The target was the universal stress protein UspA from the Terrabacteria group.

Target sequence: MPGIVVGIDGSPNSERALDWAMRQGAALHVPVTVITVHEVAKSYWGHIPVIGPADRPLLDNLHQAAEEMTQKVASRMGNAQPASVSIRAVDGFVVKELVDASQDADMVVVGARGGSGFARLLMGSVSSEVVQHSACPVVIVPHKR

Starting minibinder sequence: SYADDVREVRALHARYQARRGPRHLVVFVAPPNATPVFVVAPRRSSPERRRRARRLIRRLEAQ

Predicted complex (target, then binder):
Amino acid sequence: MPGIVVGIDGSPNSERALDWAMRQGAALHVPVTVITVHEVAKSYWGHIPVIGPADRPLLDNLHQAAEEMTQKVASRMGNAQPASVSIRAVDGFVVKELVDASQDADMVVVGARGGSGFARLLMGSVSSEVVQHSACPVVIVPHKR
Amino acid sequence: SYADDVREVRALHARYQARRGPRHLVVFVAPPNATPVFVVAPRRSSPERRRRARRLIRRLEAQ
């Protein structure tokens, strides 16, 4: 999907990233896709990994939380809105989901640091792997001090 | 403050460069009236993708 992809996990740092992405989507009049990822637990049979089924109620809760945060940000923006806003809550691996989304995006937006999930996109493993493998530019939004 | 935001983004840039070396195109974008951000572009992009990334960065800088 052409436009902006933003990863969030509900932390204040991810909300800053969302605010930036929404305002930029409005300025450019492009779609914004908001992604939140629940990492899939792995199981093994011997040394062979087995992936269990997705927890549908948990994904619905994540989708609702992401939608609420996005609506909160949008309410602060007045009449200037992105061309569209889509919310995606998925089971997967954070790095893989963001890199996959980068294939069809103009930019991927993440916060600089934070708690868990996307908020761990500090100089650590997740943000480093996203910037290394992304097919489009990665925009890192600094946290408030 | 604007100066504090610039300092933080420069610190993030330095940390990424120290861990990855010069394999990424990294641009600090700090327009006077907007939140400064740190843009990382893949170095092994097609020429068309690199041109799009530079156009995006210039657009962000103009805000």

All structures and binding outcomes described here were computed, and none was measured.

With p.Val40Pro, predicted binding came out weaker than for the starting design, which remained the reference (the best design so far). Val40, in the binder's second strand, had rested against target Val131 and shared a backbone hydrogen bond with target Val138. The variant could not be placed reliably on the target. Proline has no amide hydrogen and restricts the backbone, so it probably disturbed the pairing of the binder and target strands.

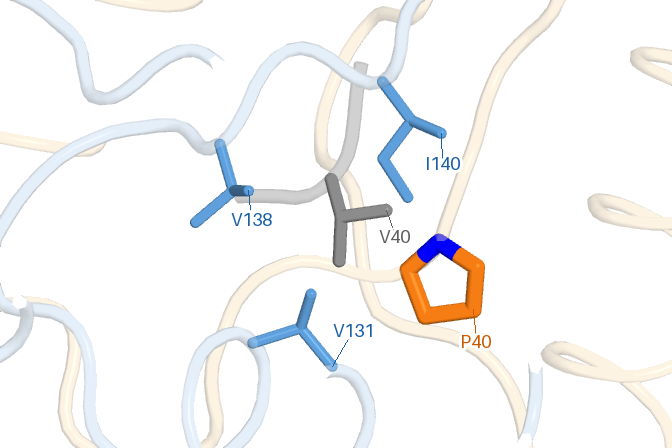
Binder p.Val40Pro is laid onto the earlier pose beside target Val131, Val138 and Ile140, with the old side chain gray, the new one orange and target residues blue. The close-ups each come from a single predicted structure, whose polar contacts are dashed; the text goes by what most predictions agree on, which may be fewer bonds.

For p.Leu56Met, the prediction was that binding stayed flat, and the reference was kept. Leu56, in the binder's second helix, had lain against target Met107 and Pro137. Methionine still met target Met107 but exchanged Pro137 for Leu28 and Asp106, while binder Asp5 gained a salt bridge to target Arg16. One hydrophobic side chain apparently served this patch as well as the other.

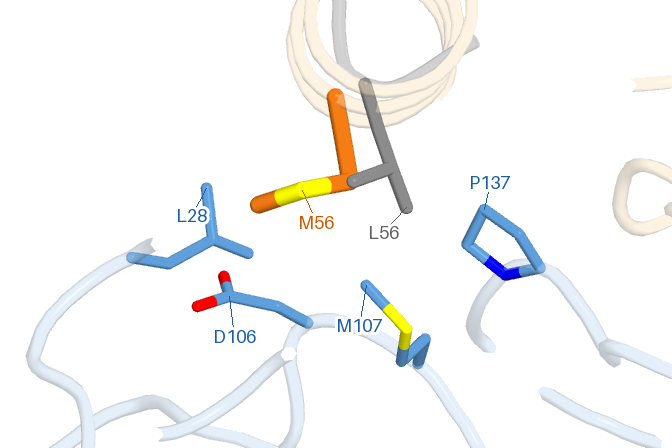
Binder p.Leu56Met is shown with target Leu28, Asp106, Met107 and Pro137.

With p.Tyr16Glu, the binder was expected to rank alongside the reference, which stayed in place. Tyr16, in the binder's first helix, had covered target Met123 and Val131, whereas glutamate found no lasting partner. The pose shifted, bringing binder Tyr2 and Asp5 onto target Pro142, and these new contacts may have offset the loss of the ring.

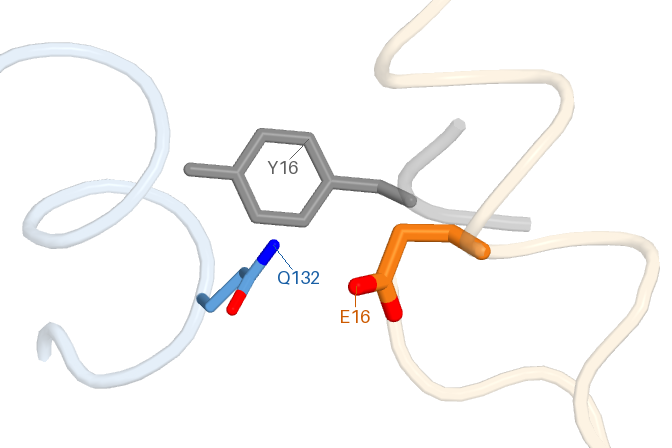
Binder p.Tyr16Glu appears near target Gln132, with the old binder laid onto the new pose.

Modelled binding with p.Pro36Asn came out about equal to that of the reference, so proline was retained. This binder loop residue had only grazed target Pro142, and asparagine did no more than brush target Pro142 and Arg145. Although the pose shifted, neither side chain seemed to contribute much directly.

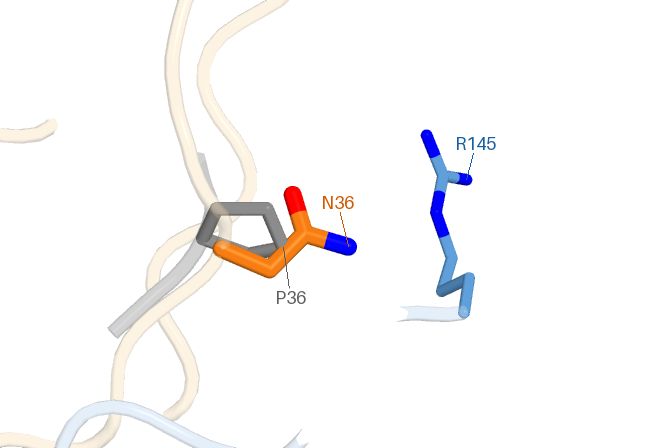
Binder p.Pro36Asn is shown with target Arg145.

The computed call for p.Arg20Phe was that binding went up sharply, and this variant became the reference. Arg20, in the binder's first helix, had hardly reached target Ser128 and Gln132. Phenylalanine settled against both, and against target Met123 and Val131 as well. A flat, nonpolar ring probably covered this partly hydrophobic surface better than a flexible, charged chain that favors water. Elsewhere, binder Glu8 gained a salt bridge to target Arg120, and binder Arg7 no longer sat near the like charge of target Arg145.

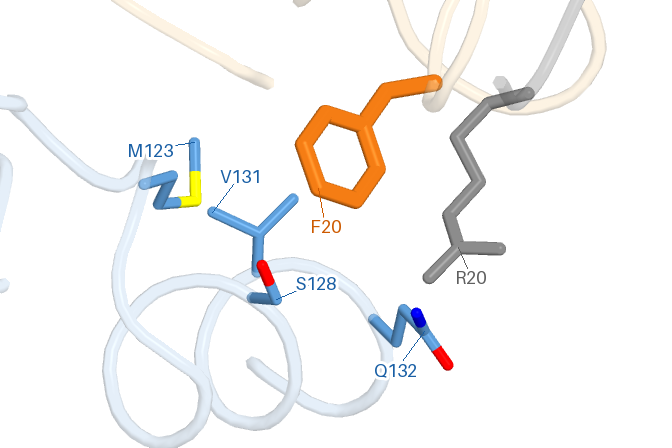
Binder p.Arg20Phe appears among target Met123, Ser128, Val131 and Gln132, with the old binder laid onto the new pose.

With p.Arg49Glu, the binder was predicted to rank below the new reference, and the replacement was dropped. Arg49, in the binder's second helix, had hydrogen bonded to the backbone of target Gln103 and Ala135, but glutamate held no consistent contact. Arginine can donate hydrogen bonds to backbone carbonyls, and the shorter, negatively charged glutamate cannot, which likely explained the loss.

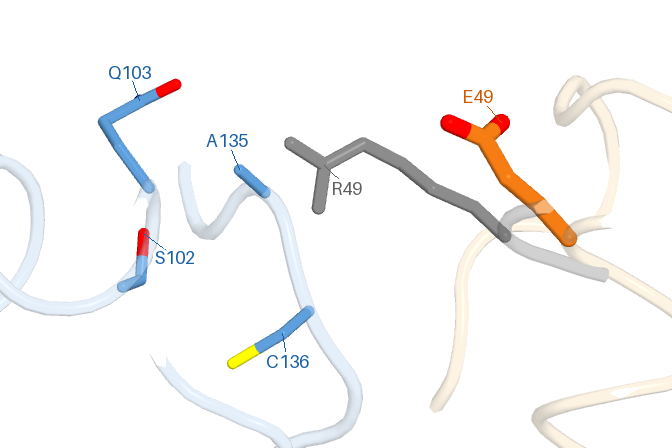
Binder p.Arg49Glu is shown with target Ser102, Gln103, Ala135 and Cys136.

With p.Pro36Met + p.Phe38Glu, computed binding came out far weaker than for the reference, and neither replacement was kept. Binder Pro36 had been marginal, but Phe38 in the second strand had both leaned on target Ile140 and formed a backbone hydrogen bond with it. No dependable pose emerged for the variant. Placing a charge against a hydrophobic residue was the more plausible cause, although the two replacements were not tested separately.

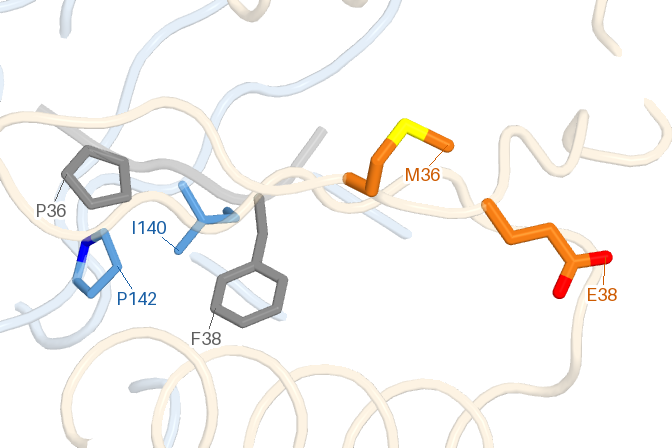
Binder p.Pro36Met + p.Phe38Glu is laid onto the earlier pose beside target Ile140 and Pro142.

For p.Arg15Ala + p.Leu56Tyr, predicted binding was flat, leaving the reference unchanged. In the binder's first helix, Arg15 had skimmed target Leu121 and Leu122, and alanine made no persistent contact. Binder Tyr56 reached target Met1, Leu28, Asp106 and Met107 and hydrogen bonded to Asp106, but gave up Pro137. The wider reach brought no evident net benefit in this pair.

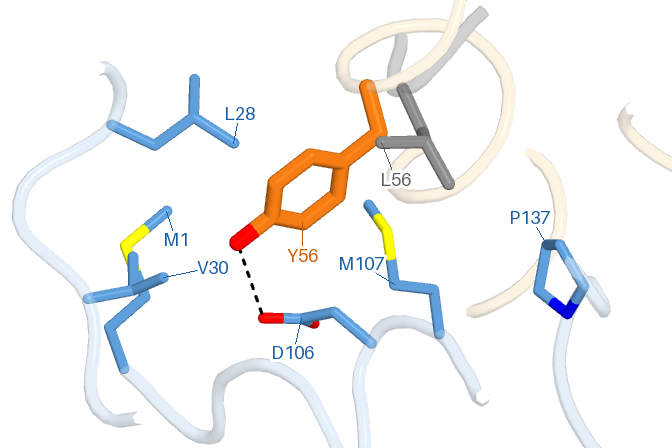
Binder p.Leu56Tyr is shown with target Met1, Leu28, Val30, Asp106, Met107 and Pro137.

With p.Ala34Gly + p.Thr35Val, the binder was expected to rank level with the reference, and the pair was set aside. In this binder loop, glycine lost alanine's faint contact with target Gln24. Binder Thr35 had made a backbone hydrogen bond to target Trp20, whereas valine only brushed target Trp20 and Val141. The loop seemed able to absorb these losses.

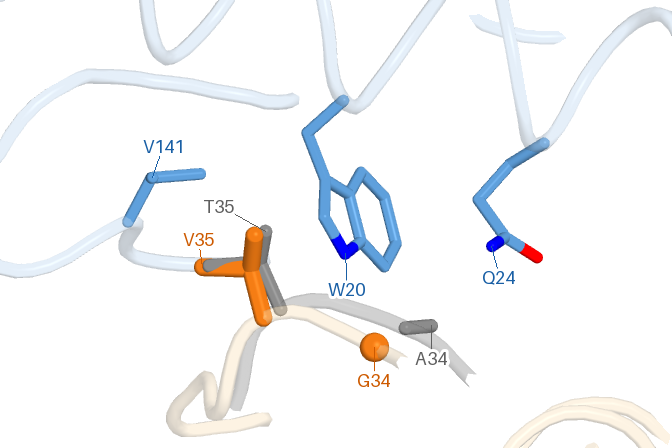
Binder p.Ala34Gly + p.Thr35Val is shown with target Trp20, Gln24 and Val141.

Modelled binding with p.Arg15Ala + p.Ala34Gly came out about the same as for the reference, which again stood. The binder lost its light contacts with target Leu121, Leu122 and Gln24, while its Thr35 came to rest on target Trp20. Both replaced side chains appeared dispensable.

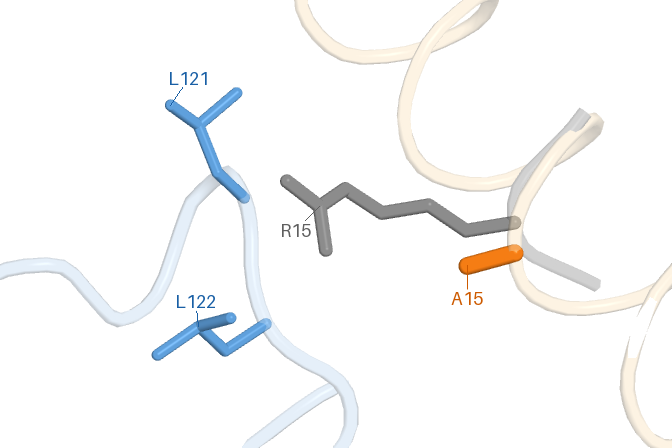
Binder p.Arg15Ala is shown with target Leu121 and Leu122.

The prediction for p.Glu8Tyr was that binding fell steeply, so glutamate stayed. Glu8, in the binder's first helix, had formed a salt bridge with target Arg120 and lain against target Arg145. Tyrosine instead hydrogen bonded to the backbone of target Gly124 and Ser128. The pose shifted, taking binder Tyr16 off target Met123 and Ile140, and binder Phe20 off Met123. The bulky ring may have gained its hydrogen bonds at the expense of the helix's overall fit.

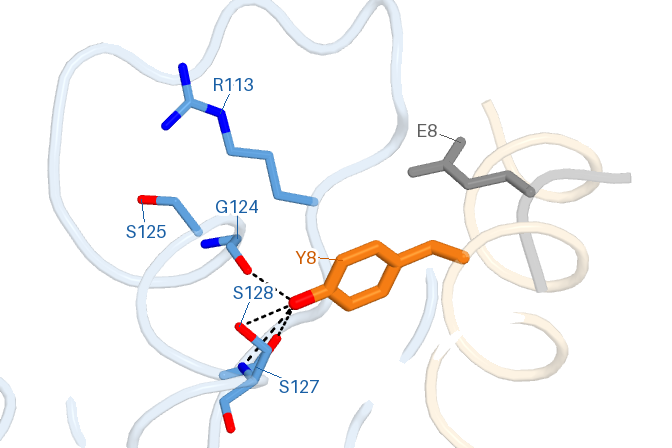
Binder p.Glu8Tyr appears with target Arg113, Gly124, Ser125, Ser127 and Ser128, with the old binder laid onto the new pose.

With p.Leu60Ile, the binder ranked alongside the reference in predicted binding, and leucine was retained. Leu60, in the binder's second helix, had touched target Trp20 and Gln24, and isoleucine kept only Trp20. The salt bridge from binder Glu8 to target Arg120 also disappeared, which suggested that its loss alone could not account for the tyrosine result at position 8.

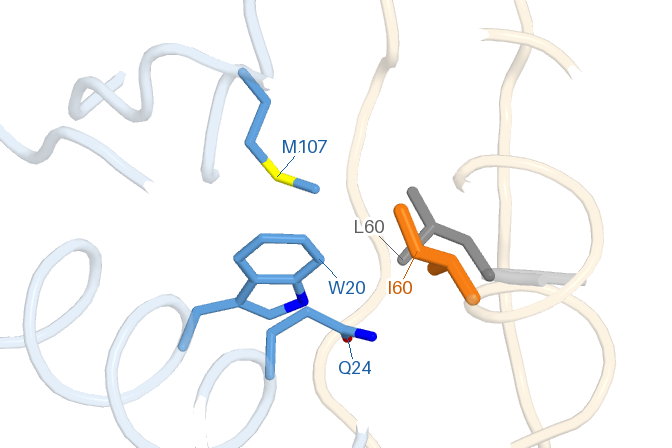
Binder p.Leu60Ile is shown with target Trp20, Gln24 and Met107.

With p.His24Asn, computed binding came out weaker than for the reference, and the variant was discarded. His24, in the binder's first strand, had pressed against target Val131 and hydrogen bonded to its backbone. Asparagine scarcely reached that residue, probably because it was too short to present a donor in the same place. Binder Arg49 also lost its bond to target Gln103, although binder Arg52 gained one to the backbone of target Ala105.

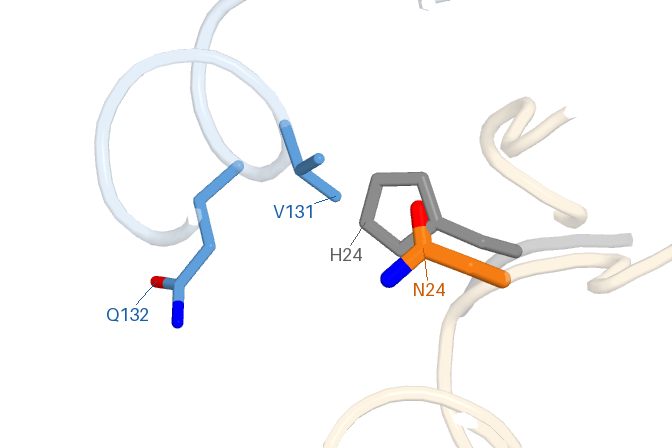
Binder p.His24Asn is shown with target Val131 and Gln132.

For p.Arg15Ala + p.Thr35Ser, predicted binding was up, and both replacements joined Phe20 in a new reference. Binder Ala15 now sat against target Leu122, which arginine had only skimmed, and Ser35 preserved the loop's backbone hydrogen bond to target Trp20. Binder Val40 also gained contact with target Ile140. Smaller side chains may have allowed a closer fit. Ala15 had brought no gain in its earlier pairings, but Ser35 was never tried alone, so the credit belonged to the combination.

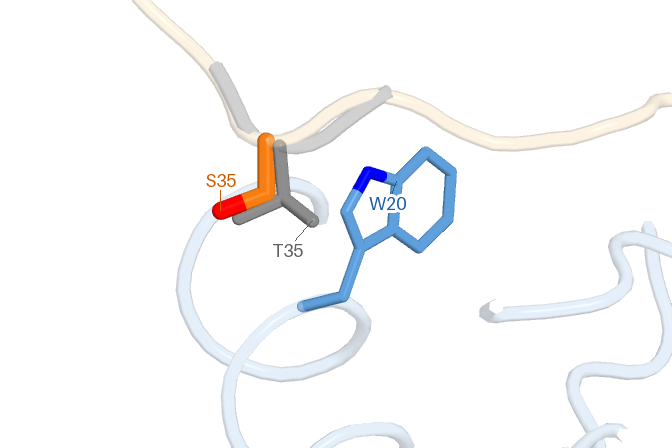
Binder p.Thr35Ser is shown with target Trp20.

With p.Glu8Asp + p.Phe38Gly, the binder was expected to rank far below this reference, and the pair was rejected. Binder Glu8 had by now only grazed target Arg145, and aspartate formed a salt bridge with target Arg113. Binder Gly38, however, lost both the backbone bond to target Ile140 and the ring's contact with target Pro142. The pose shifted, and binder Tyr16 and Phe20 left target Met123. Glycine probably loosened the strand and left a hydrophobic surface uncovered, though a cost from aspartate could not be excluded.

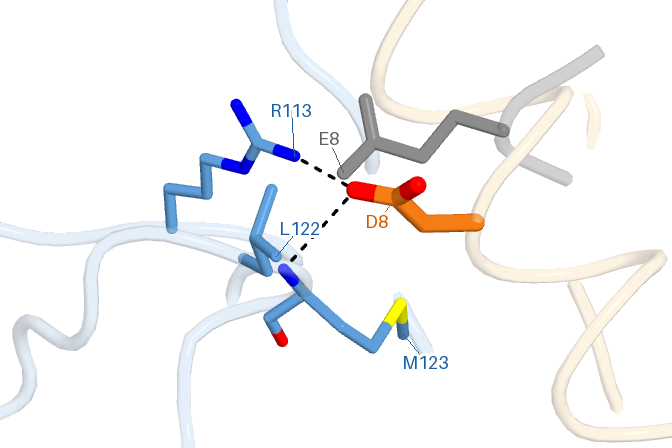
Binder p.Glu8Asp appears with target Arg113, Leu122 and Met123, with the old binder laid onto the new pose.

With p.Phe38Leu, modelled binding came out stronger than for the reference, and the replacement was carried forward. Leucine kept the backbone hydrogen bond to target Ile140 and nestled against that residue, whereas phenylalanine had been resting on target Pro142. Binder Asp5 and Glu8 now met Pro142, and Asp5 formed a salt bridge with target Arg16. The smaller hydrophobic side chain perhaps let the first helix settle more favorably, even though binder Phe20 lost target Met123 and binder Val40 lost target Ile140.

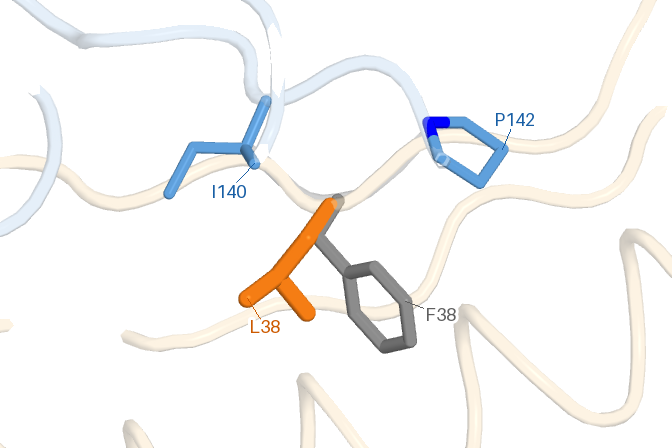
Binder p.Phe38Leu is shown with target Ile140 and Pro142.

The best design overall therefore carried p.Arg15Ala + p.Arg20Phe + p.Thr35Ser + p.Phe38Leu. It ranked far above the start in predicted binding, and its interface was modelled with confidence.

Final sequence: SYADDVREVRALHAAYQARFGPRHLVVFVAPPNASPVLVVAPRRSSPERRRRARRLIRRLEAQ

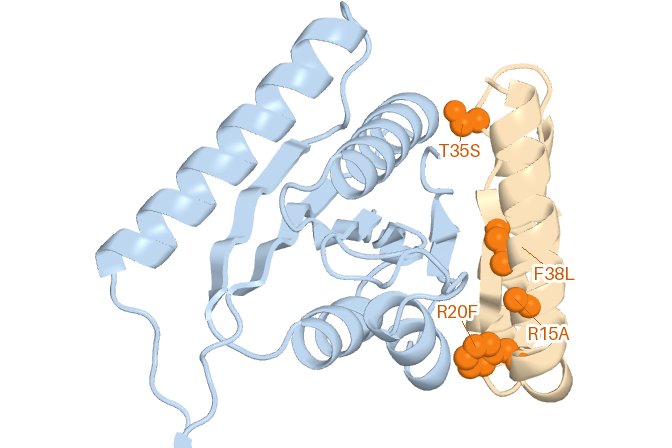
The whole final complex shows the target in pale blue and the binder in pale orange, with side chains that differ from the start as orange spheres.

Against this target, the predictions favored a binder strand whose positions 38 and 40 paired with the backbone of target Ile140 and Val138 and carried hydrophobic side chains, with leucine preferred to phenylalanine at 38. The largest gain came from an aromatic ring at binder position 20, lying over target Ser128, Val131 and Gln132. Around this core, the predictions favored donors long enough to reach the target backbone, namely binder His24 and Arg49, along with glutamate at position 8 and the small Ala15 and Ser35 together. Binder positions 56 and 60 accepted the other large, mostly nonpolar side chains tried, and the loop at 34 to 36 tolerated several changes.

The predictions argued against proline at binder position 40, tyrosine at 8, asparagine at 24 and a reversed charge at 49. Glutamate and glycine at 38 also looked best avoided, although each was seen only alongside another replacement. Across the series, a new hydrogen bond or salt bridge did not rescue predicted binding when the strand pairing or the packing around it was badly disrupted.